Designing a minibinder against a Pseudomonadota recombinase

The target, a recombinase from Pseudomonadota: MEDISAVATTNFDTNYELHQKHLTLKGLQPKTIEAYSRAVRRVGDYFAHQIDDLSESDLLDYFADLRETHSWSSLKLDLYGLKFYYEHVLKKPWVAPGLIKPPRSQRLPDIVTVEETERIFLATQVLSYRVFFFTLYSLGLRLGEGLRLTVADIDGARGRVHIRDAKGNKDRLVPLPTATYQLLRRFWQRHRHPVLLFPNRRGGSAGARTARTPLDRGGVQKALKAVVESCGLKKTFRHTACATMPRSGLCRV

The starting binder, 65 residues long: SAEEEFEEVFEEFIERYPDIDEEILRFFFFLLEGILMEFYPDESPEEQKEIMRELLEEFVKRLQR

Predicted complex (target, then binder):
């Protein structure tokens, strides 16, 4: 039976429905599922529903045209939505995206003054600050909670961190992934302080072992602000991260 | 090179986690790059790449909760 009309229409519609099923089973958020679904619809509209064998030239034409009316974020979503379609529905190799890809370097290299370079260098060369920021946001800690962490609070054997509440309300246990534990262990080995996980670095490495206080709160906040500004992050992100120590503000950006 | 391997992880994560702001991912990529070069200098670039992937994965899961 040669129902050409039904085969052509059914093929795109069938594959679109399969794409939706794969997205759902992948567990993506509804917003992302809609964005990827819209990508297939938009590419479909552009190529009269003939999208299963697009060439690099076809993709270049599509994305060049799309860029005239849409942001790089929209192009990226269409690119990934179509890649997902090829990999999961068509089970075909994805066409090389290098000709379409925007510049990888996002913020740092555009314009950097001597002052900004020095500030980035100082903030990011302090190993304690890098590890502290990673720990703080990776475990979802408030600034004060991170500063109060002790070596005894880190339970590698059970994969947990004990978070002490300075307000005296309630302590909690936070899961500690193995890779994060190993990182913290290597960091501790550099300073070997018997109590503090993040000892004050005044006086260098030797001073850290015998520090009487953790990292200085004001110094940490200033370093974070400098790194955020130097990385070209938006003021909304910067203000949330600096002002009140709410890790959820960073997570919501 | 280690830099090329780390950029592969960054590309992987921006594609895999389209709900997460690319600027946030670049910030943590920047933090971890310095950490890995300091704490894992003897590991091969491929080993460092895998460690970075593990650390970023846990961070990303935190962001999506």

The site is a largely hydrophobic helical surface of the target, including V131, F133, F134, Y137, L183 and F187, with the arginines R130, R186 and R190 alongside. The binder lays its second helix across it, while its third helix reaches the target's P177, A179 and the stretch from S138 to G140. Every structure and outcome here is a computed prediction, and nothing has been measured. Mutations always refer to the binder, and each trial is compared with the incumbent, the best design up to that point.

1. Q64R is predicted to be neutral. Near the end of helix 3, the glutamine has no lasting contact with the target, whereas the longer arginine reaches the target's Q29. The binder moves and brings its R26 against the target's L233, but these additions bring no evident gain. The starting design remains the incumbent.

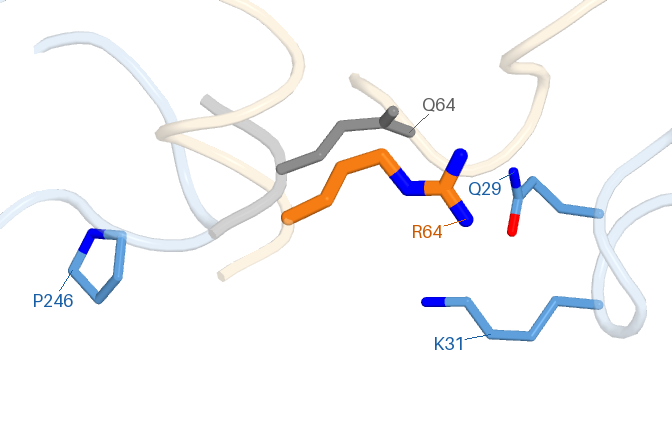
Q64R near the target's Q29, K31 and P246, with the old side chain gray, the new one orange and target residues blue. The close-ups each come from a single predicted structure, whose polar contacts are dashed; the discussion ignores those that don't recur across predictions.

2. E15N leaves the ranking about where it was. This helix 1 glutamate forms a salt bridge with the target's K83, which the shorter, uncharged asparagine gives up as the binder repositions. The bridge therefore seems dispensable, as exposed charge pairs often are. The mutation is not kept.

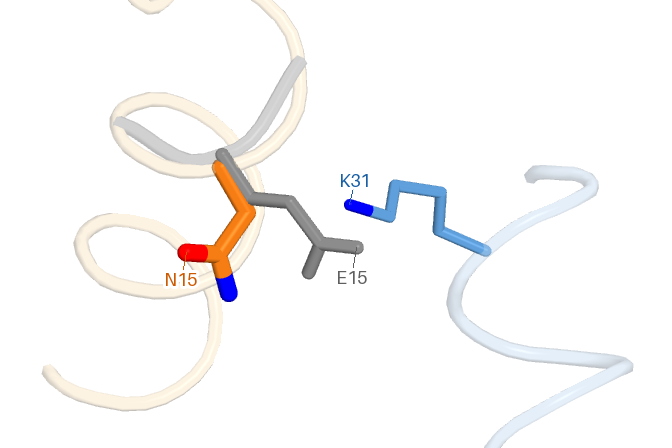
E15N near the target's K31, with the old binder superimposed on the new pose.

3. P18Y+F28W+L32Y ranks far worse, and no reliable binding arrangement emerges. In the incumbent, the loop proline only grazes the target, but F28 and L32 in helix 2 both rest on the target's F134, with F28 also against Y137. Larger, more polar rings may crowd this patch, though losing the proline could also disturb the loop.

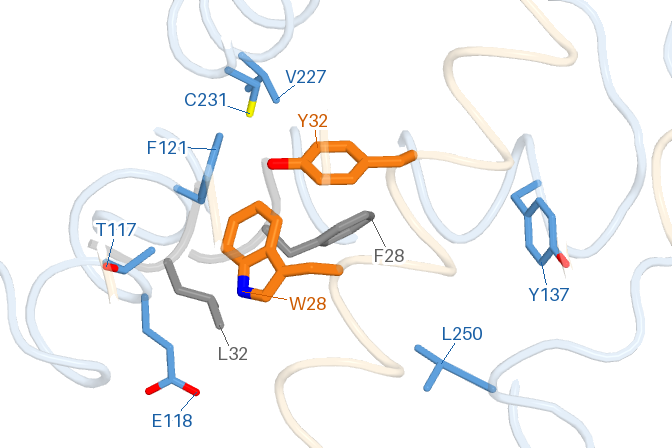
F28W and L32Y, shown with target residues including F121, Y137 and V227.

4. E11K+L31P+Y40R is predicted to be strongly deleterious, leaving the binder's placement uncertain. L31 normally sits against the target's R130, F133 and F134, and a proline would both shrink that surface and strain helix 2. Arginine at loop position 40 would also put a positive charge beside the target's R186. Either could matter more than E11, which only brushes the target's Y80, but their effects are not separated.

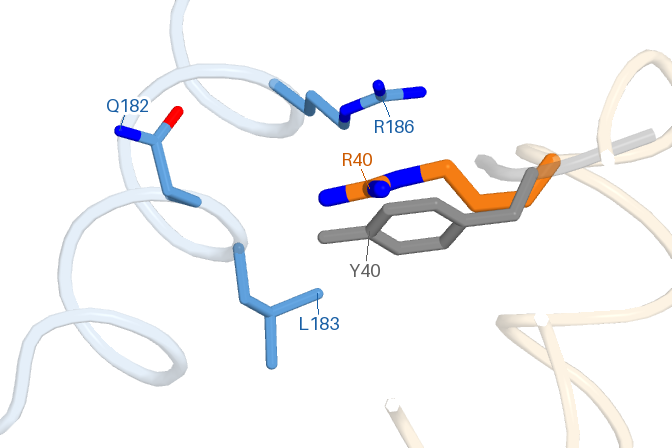
Y40R beside the target's Q182, L183 and R186.

5. With E8R+E38A+E54F, the design ranks worse. Position 8 stays clear of the target, and position 54 only skims its A179 before and after. Alanine at 38, in helix 2, keeps the contact with the target's L127 and the backbone hydrogen bond to R190, but loses the salt bridge to that arginine. This is a plausible cause, although three residues change and the binder also moves.

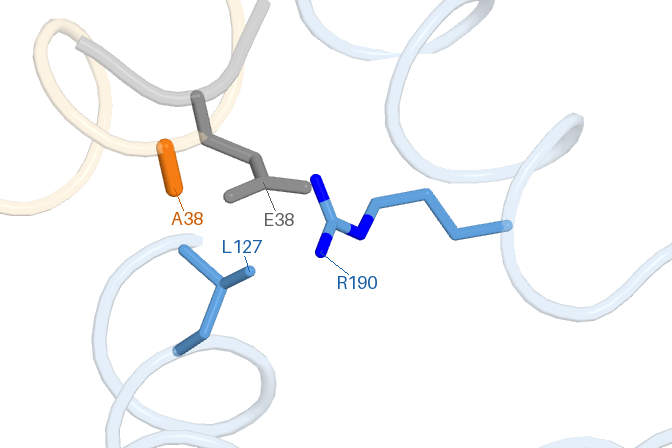
E38A with the target's L127 and R190.

6. E7I+F27H+E58R ranks much worse and yields no trustworthy model of the complex. The binder's F27 lies among the target's L224, V227 and L233, an oily setting for a polar histidine. Position 58 reverses its charge beside the target's P177, while E7 has no regular partner to lose. The blame cannot be assigned to any one mutation.

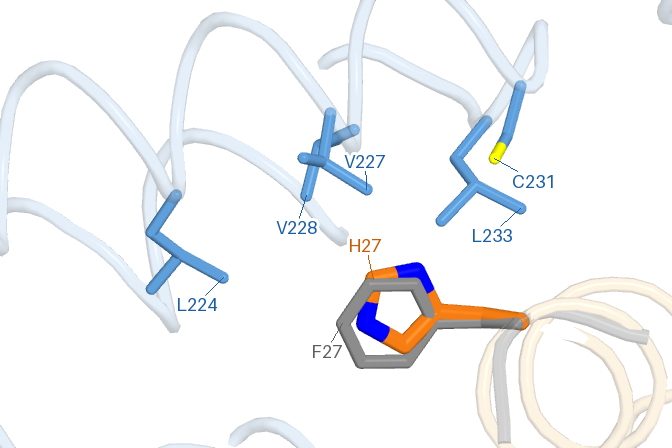
F27H among the target's L224, V227, C231 and L233.

7. R62W, on its own, is predicted to be highly deleterious. The helix 3 arginine runs along the target's S138, L139 and G140, and with tryptophan the binder cannot be placed with confidence. A broad, rigid ring probably suits this turn less well than a slender, flexible chain with several hydrogen bond donors.

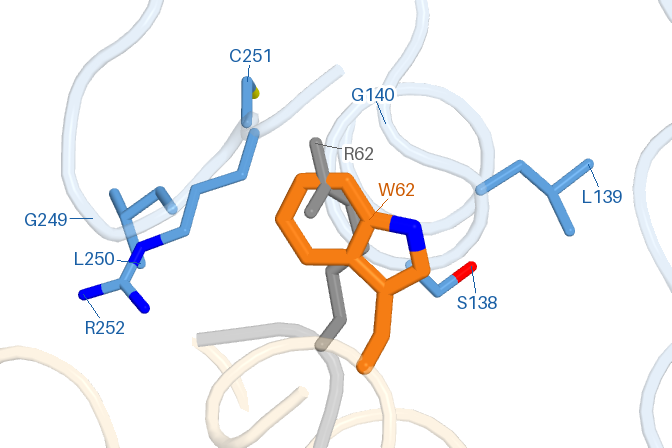
R62W near the target's S138, L139 and G140.

8. R62Y ranks worse, though by less than the tryptophan. Tyrosine still meets the target's G140 but lets go of S138 and L139, and a new contact between the binder's F27 and the target's F237 does not compensate. Both aromatic replacements suggest that arginine's shape or polarity is useful here, and R62 stays.

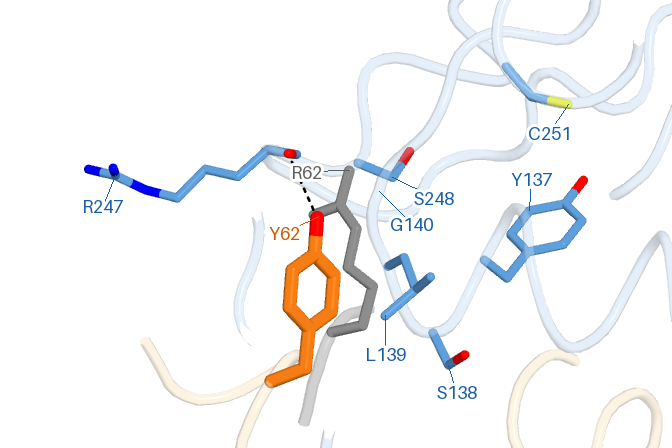
R62Y with the target's Y137 through G140, R247 and S248.

9. E23G is predicted to be beneficial. Early in helix 2, the glutamate lies against the target's L233 and K234 and hydrogen bonds to the K234 backbone, whereas glycine hardly reaches L233. The binder resettles, its F27 meeting the target's C231 and its F39 leaving L183. Removing the side chain may allow a better overall seating, but the contacts alone do not explain the gain. This design becomes the incumbent.

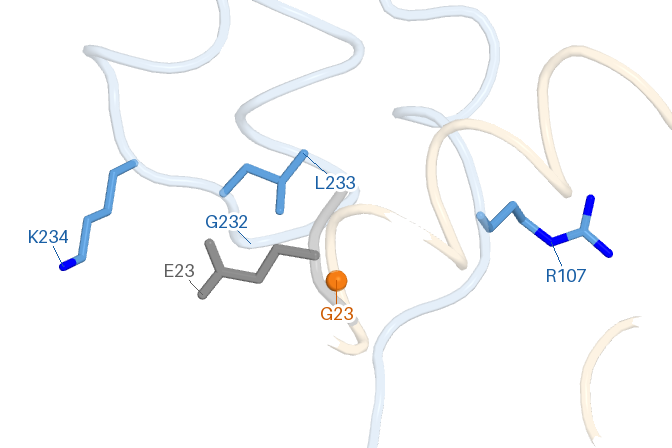
E23G beside the target's G232, L233 and K234.

10. I14M+F39W+L55M ranks far below the new incumbent, with no dependable placement on the target. All three positions already make nonpolar contacts: I14 with the target's Y80, F39 with V131, F187 and the side chain of R190, and L55 with F134 and A179. Tryptophan may be too bulky at the end of helix 2, but the two flexible methionines could contribute as well.

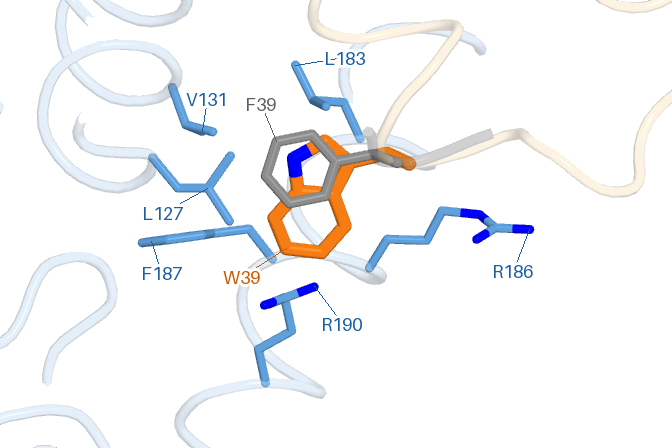
F39W among the target's L127, V131, L183, R186, F187 and R190.

11. For R65F, the prediction is deleterious. The binder's terminal arginine has no persistent partner, and phenylalanine only brushes the target's R247. The contacts say little about why this hurts. One possibility is that a greasy ring replaces a well-solvated charge without finding a place to bury itself.

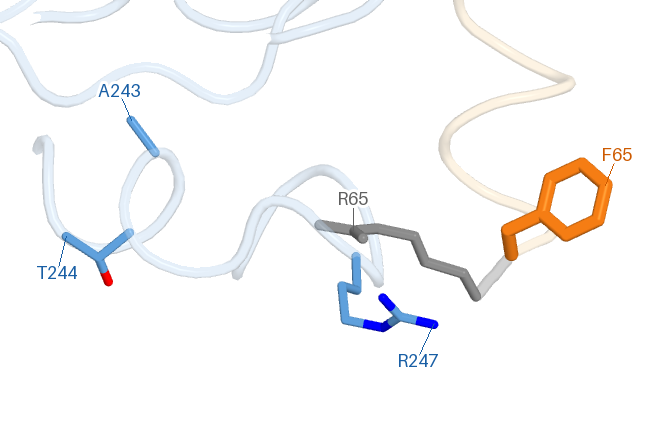
R65F near the target's A243, T244 and R247.

12. E11R+E38I+F39W ranks far worse. Position 11 trades a salt bridge with the target's K101 for one with E87. Isoleucine at 38 keeps L127 but loses both the salt bridge and the backbone hydrogen bond to R190. Tryptophan at 39 gains contacts with L127 and R186, yet gives up V131 and the backbone hydrogen bond to R186. The end of helix 2 thus loses its polar ties to the target's arginines, a likely part of the cost.

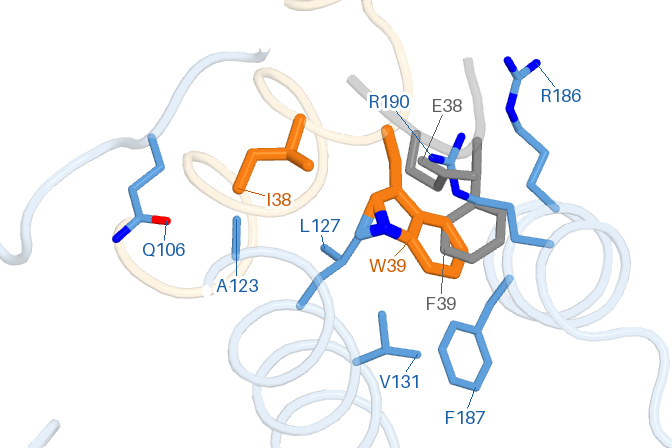
F39W and E38I with the target's L127, V131, R186, F187 and R190.

13. G23A+E38D+R65E is predicted to be severely deleterious, and no convincing complex forms in the model. Aspartate keeps the charge at 38 but may be too short to pair well with the target's R190. However, position 23 also gains a methyl group near the target's L233 and the terminal residue reverses charge, so the aspartate is only a suspect.

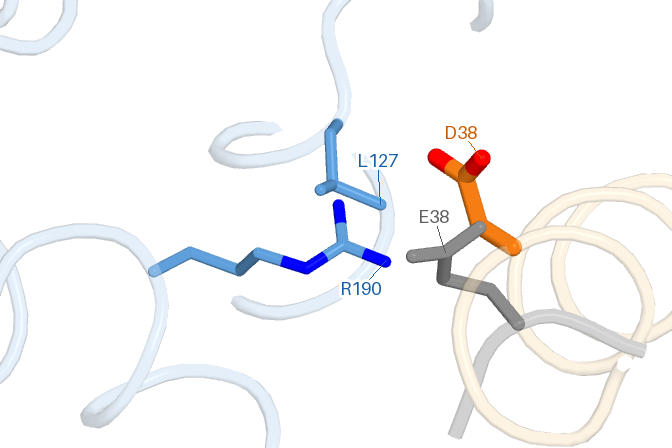
E38D with the target's L127 and R190.

14. E58D ranks better. Both acids rest against the target's P177, but with the shorter one the binder settles differently. Along helix 3, E54 now meets the target's A179, L55 meets L183, and L63 meets T244. Meanwhile P18 leaves the target's T32 and Y36, and F27 leaves C231. Shortening the side chain plausibly lets helix 3 sit closer. The incumbent now carries E23G+E58D.

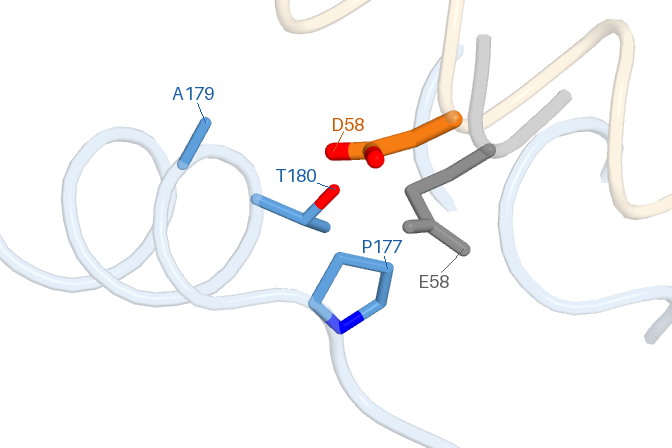
E58D beside the target's P177, A179 and T180.

15. The combination L32I+L55N+R65H ranks much worse. Isoleucine at 32 still touches the target's F134, and position 65 loses only a glancing contact with P175. Asparagine at 55 keeps F134 but loses A179 and L183, and the binder's F30 loses its backbone hydrogen bond to the target's R130. A polar amide in this hydrophobic spot is the likeliest problem, though it is not tested alone.

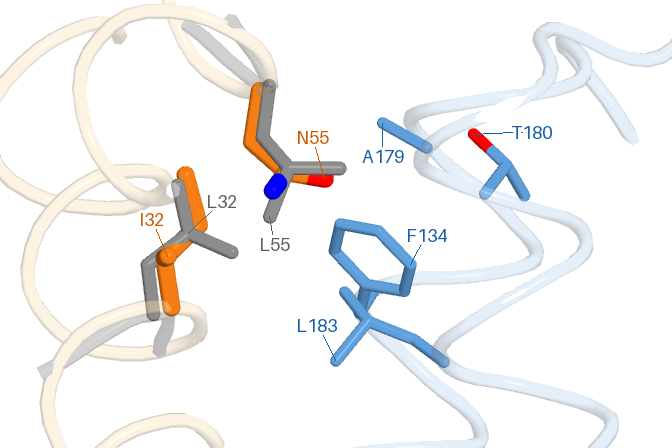
L55N and L32I with the target's F134, A179, T180 and L183, the old binder superimposed on the new pose.

16. F27I is predicted to be deleterious. In the incumbent, the ring spans the target's Y137, L224, V227, L233 and F237, while isoleucine reaches only V227 and C231. The binder also moves, regaining the P18 contacts and losing those that E54 and L63 acquired in trial 14. Isoleucine branches close to the backbone, which may suit this helical position poorly.

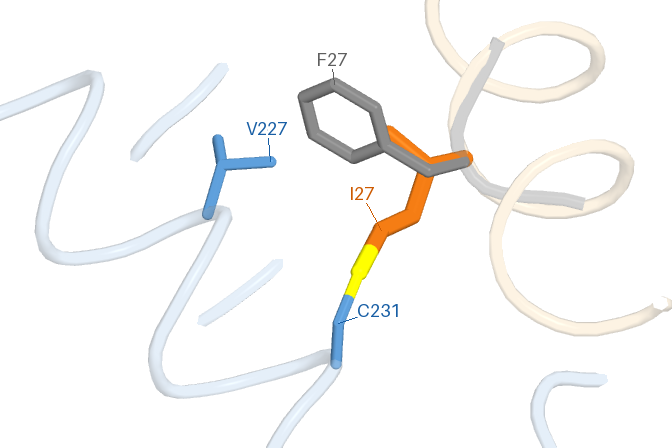
F27I with the target's V227 and C231, the old binder superimposed on the new pose.

17. E7R+F27L+F39L ranks better and becomes the incumbent. Position 7 remains away from the target. Leucine at 39 loses the target's V131 but keeps L127, L183, R186, F187 and R190, along with the backbone hydrogen bond to R186. Leucine at 27 retains only Y137, which the isoleucine lost, so an aromatic ring is evidently not essential there. Leucine's compact, helix-friendly shape may help, but the contacts do not account for the improvement, and no single mutation can take the credit.

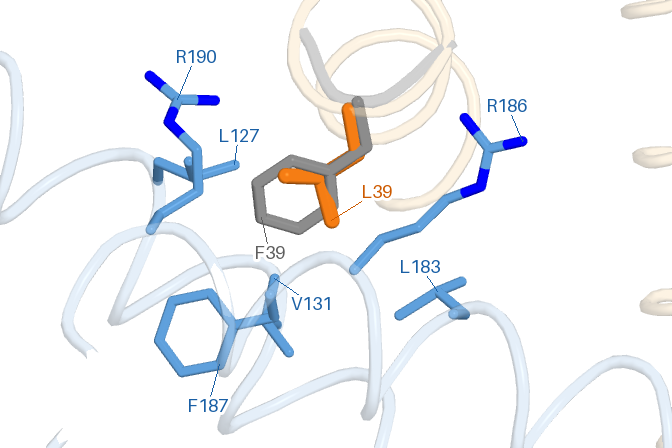
F39L among the target's L127, V131, L183, R186, F187 and R190, the old binder superimposed on the new pose.

The best design overall carries E7R+E23G+F27L+F39L+E58D. It ranks far better than the start, and its interface is predicted with confidence.

Its sequence: SAEEEFREVFEEFIERYPDIDEGILRLFFFLLEGILMELYPDESPEEQKEIMRELLEDFVKRLQR

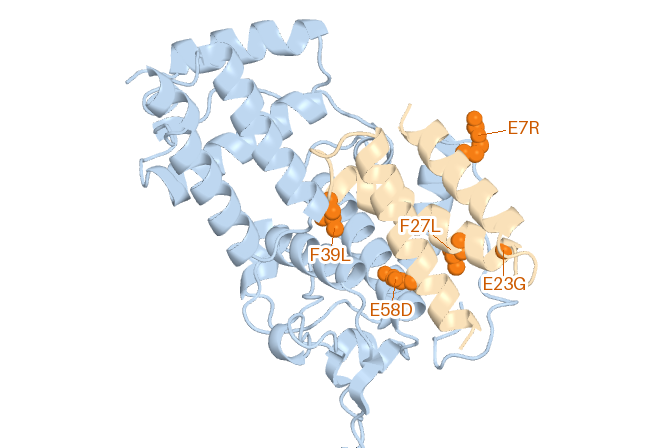
The final complex, with the target pale blue, the binder pale orange and the side chains that differ from the start as orange spheres.

So what does this target want? The predictions favor a hydrophobic face on helix 2, with the binder's L27, F28, L31, L32 and I35 covering the target's V131, F133, F134 and Y137, supported by L55 and F59 from helix 3. At the end of helix 2, they favor a moderately sized hydrophobic residue at 39, against the target's L183 and F187, with acids nearby: E38 pairs with the target's R190, and E43 with R186. The binder's Y40 adds a hydrogen bond to the target's L183 backbone.

At the edges, the predictions favor glycine at 23, a short acid at 58, and arginine at 62, which in the final model hydrogen bonds to the backbone of the target's Y137 and S138. Extra contact at 64 and the salt bridge at 15 make little difference.

The clearest things to avoid, each tested alone, are tryptophan or tyrosine at 62, isoleucine at 27 and phenylalanine at 65. With less certainty, because these changes come in combinations, the predictions also argue against replacing E38, placing tryptophan at 39, and putting proline, polar groups or larger rings into the hydrophobic face.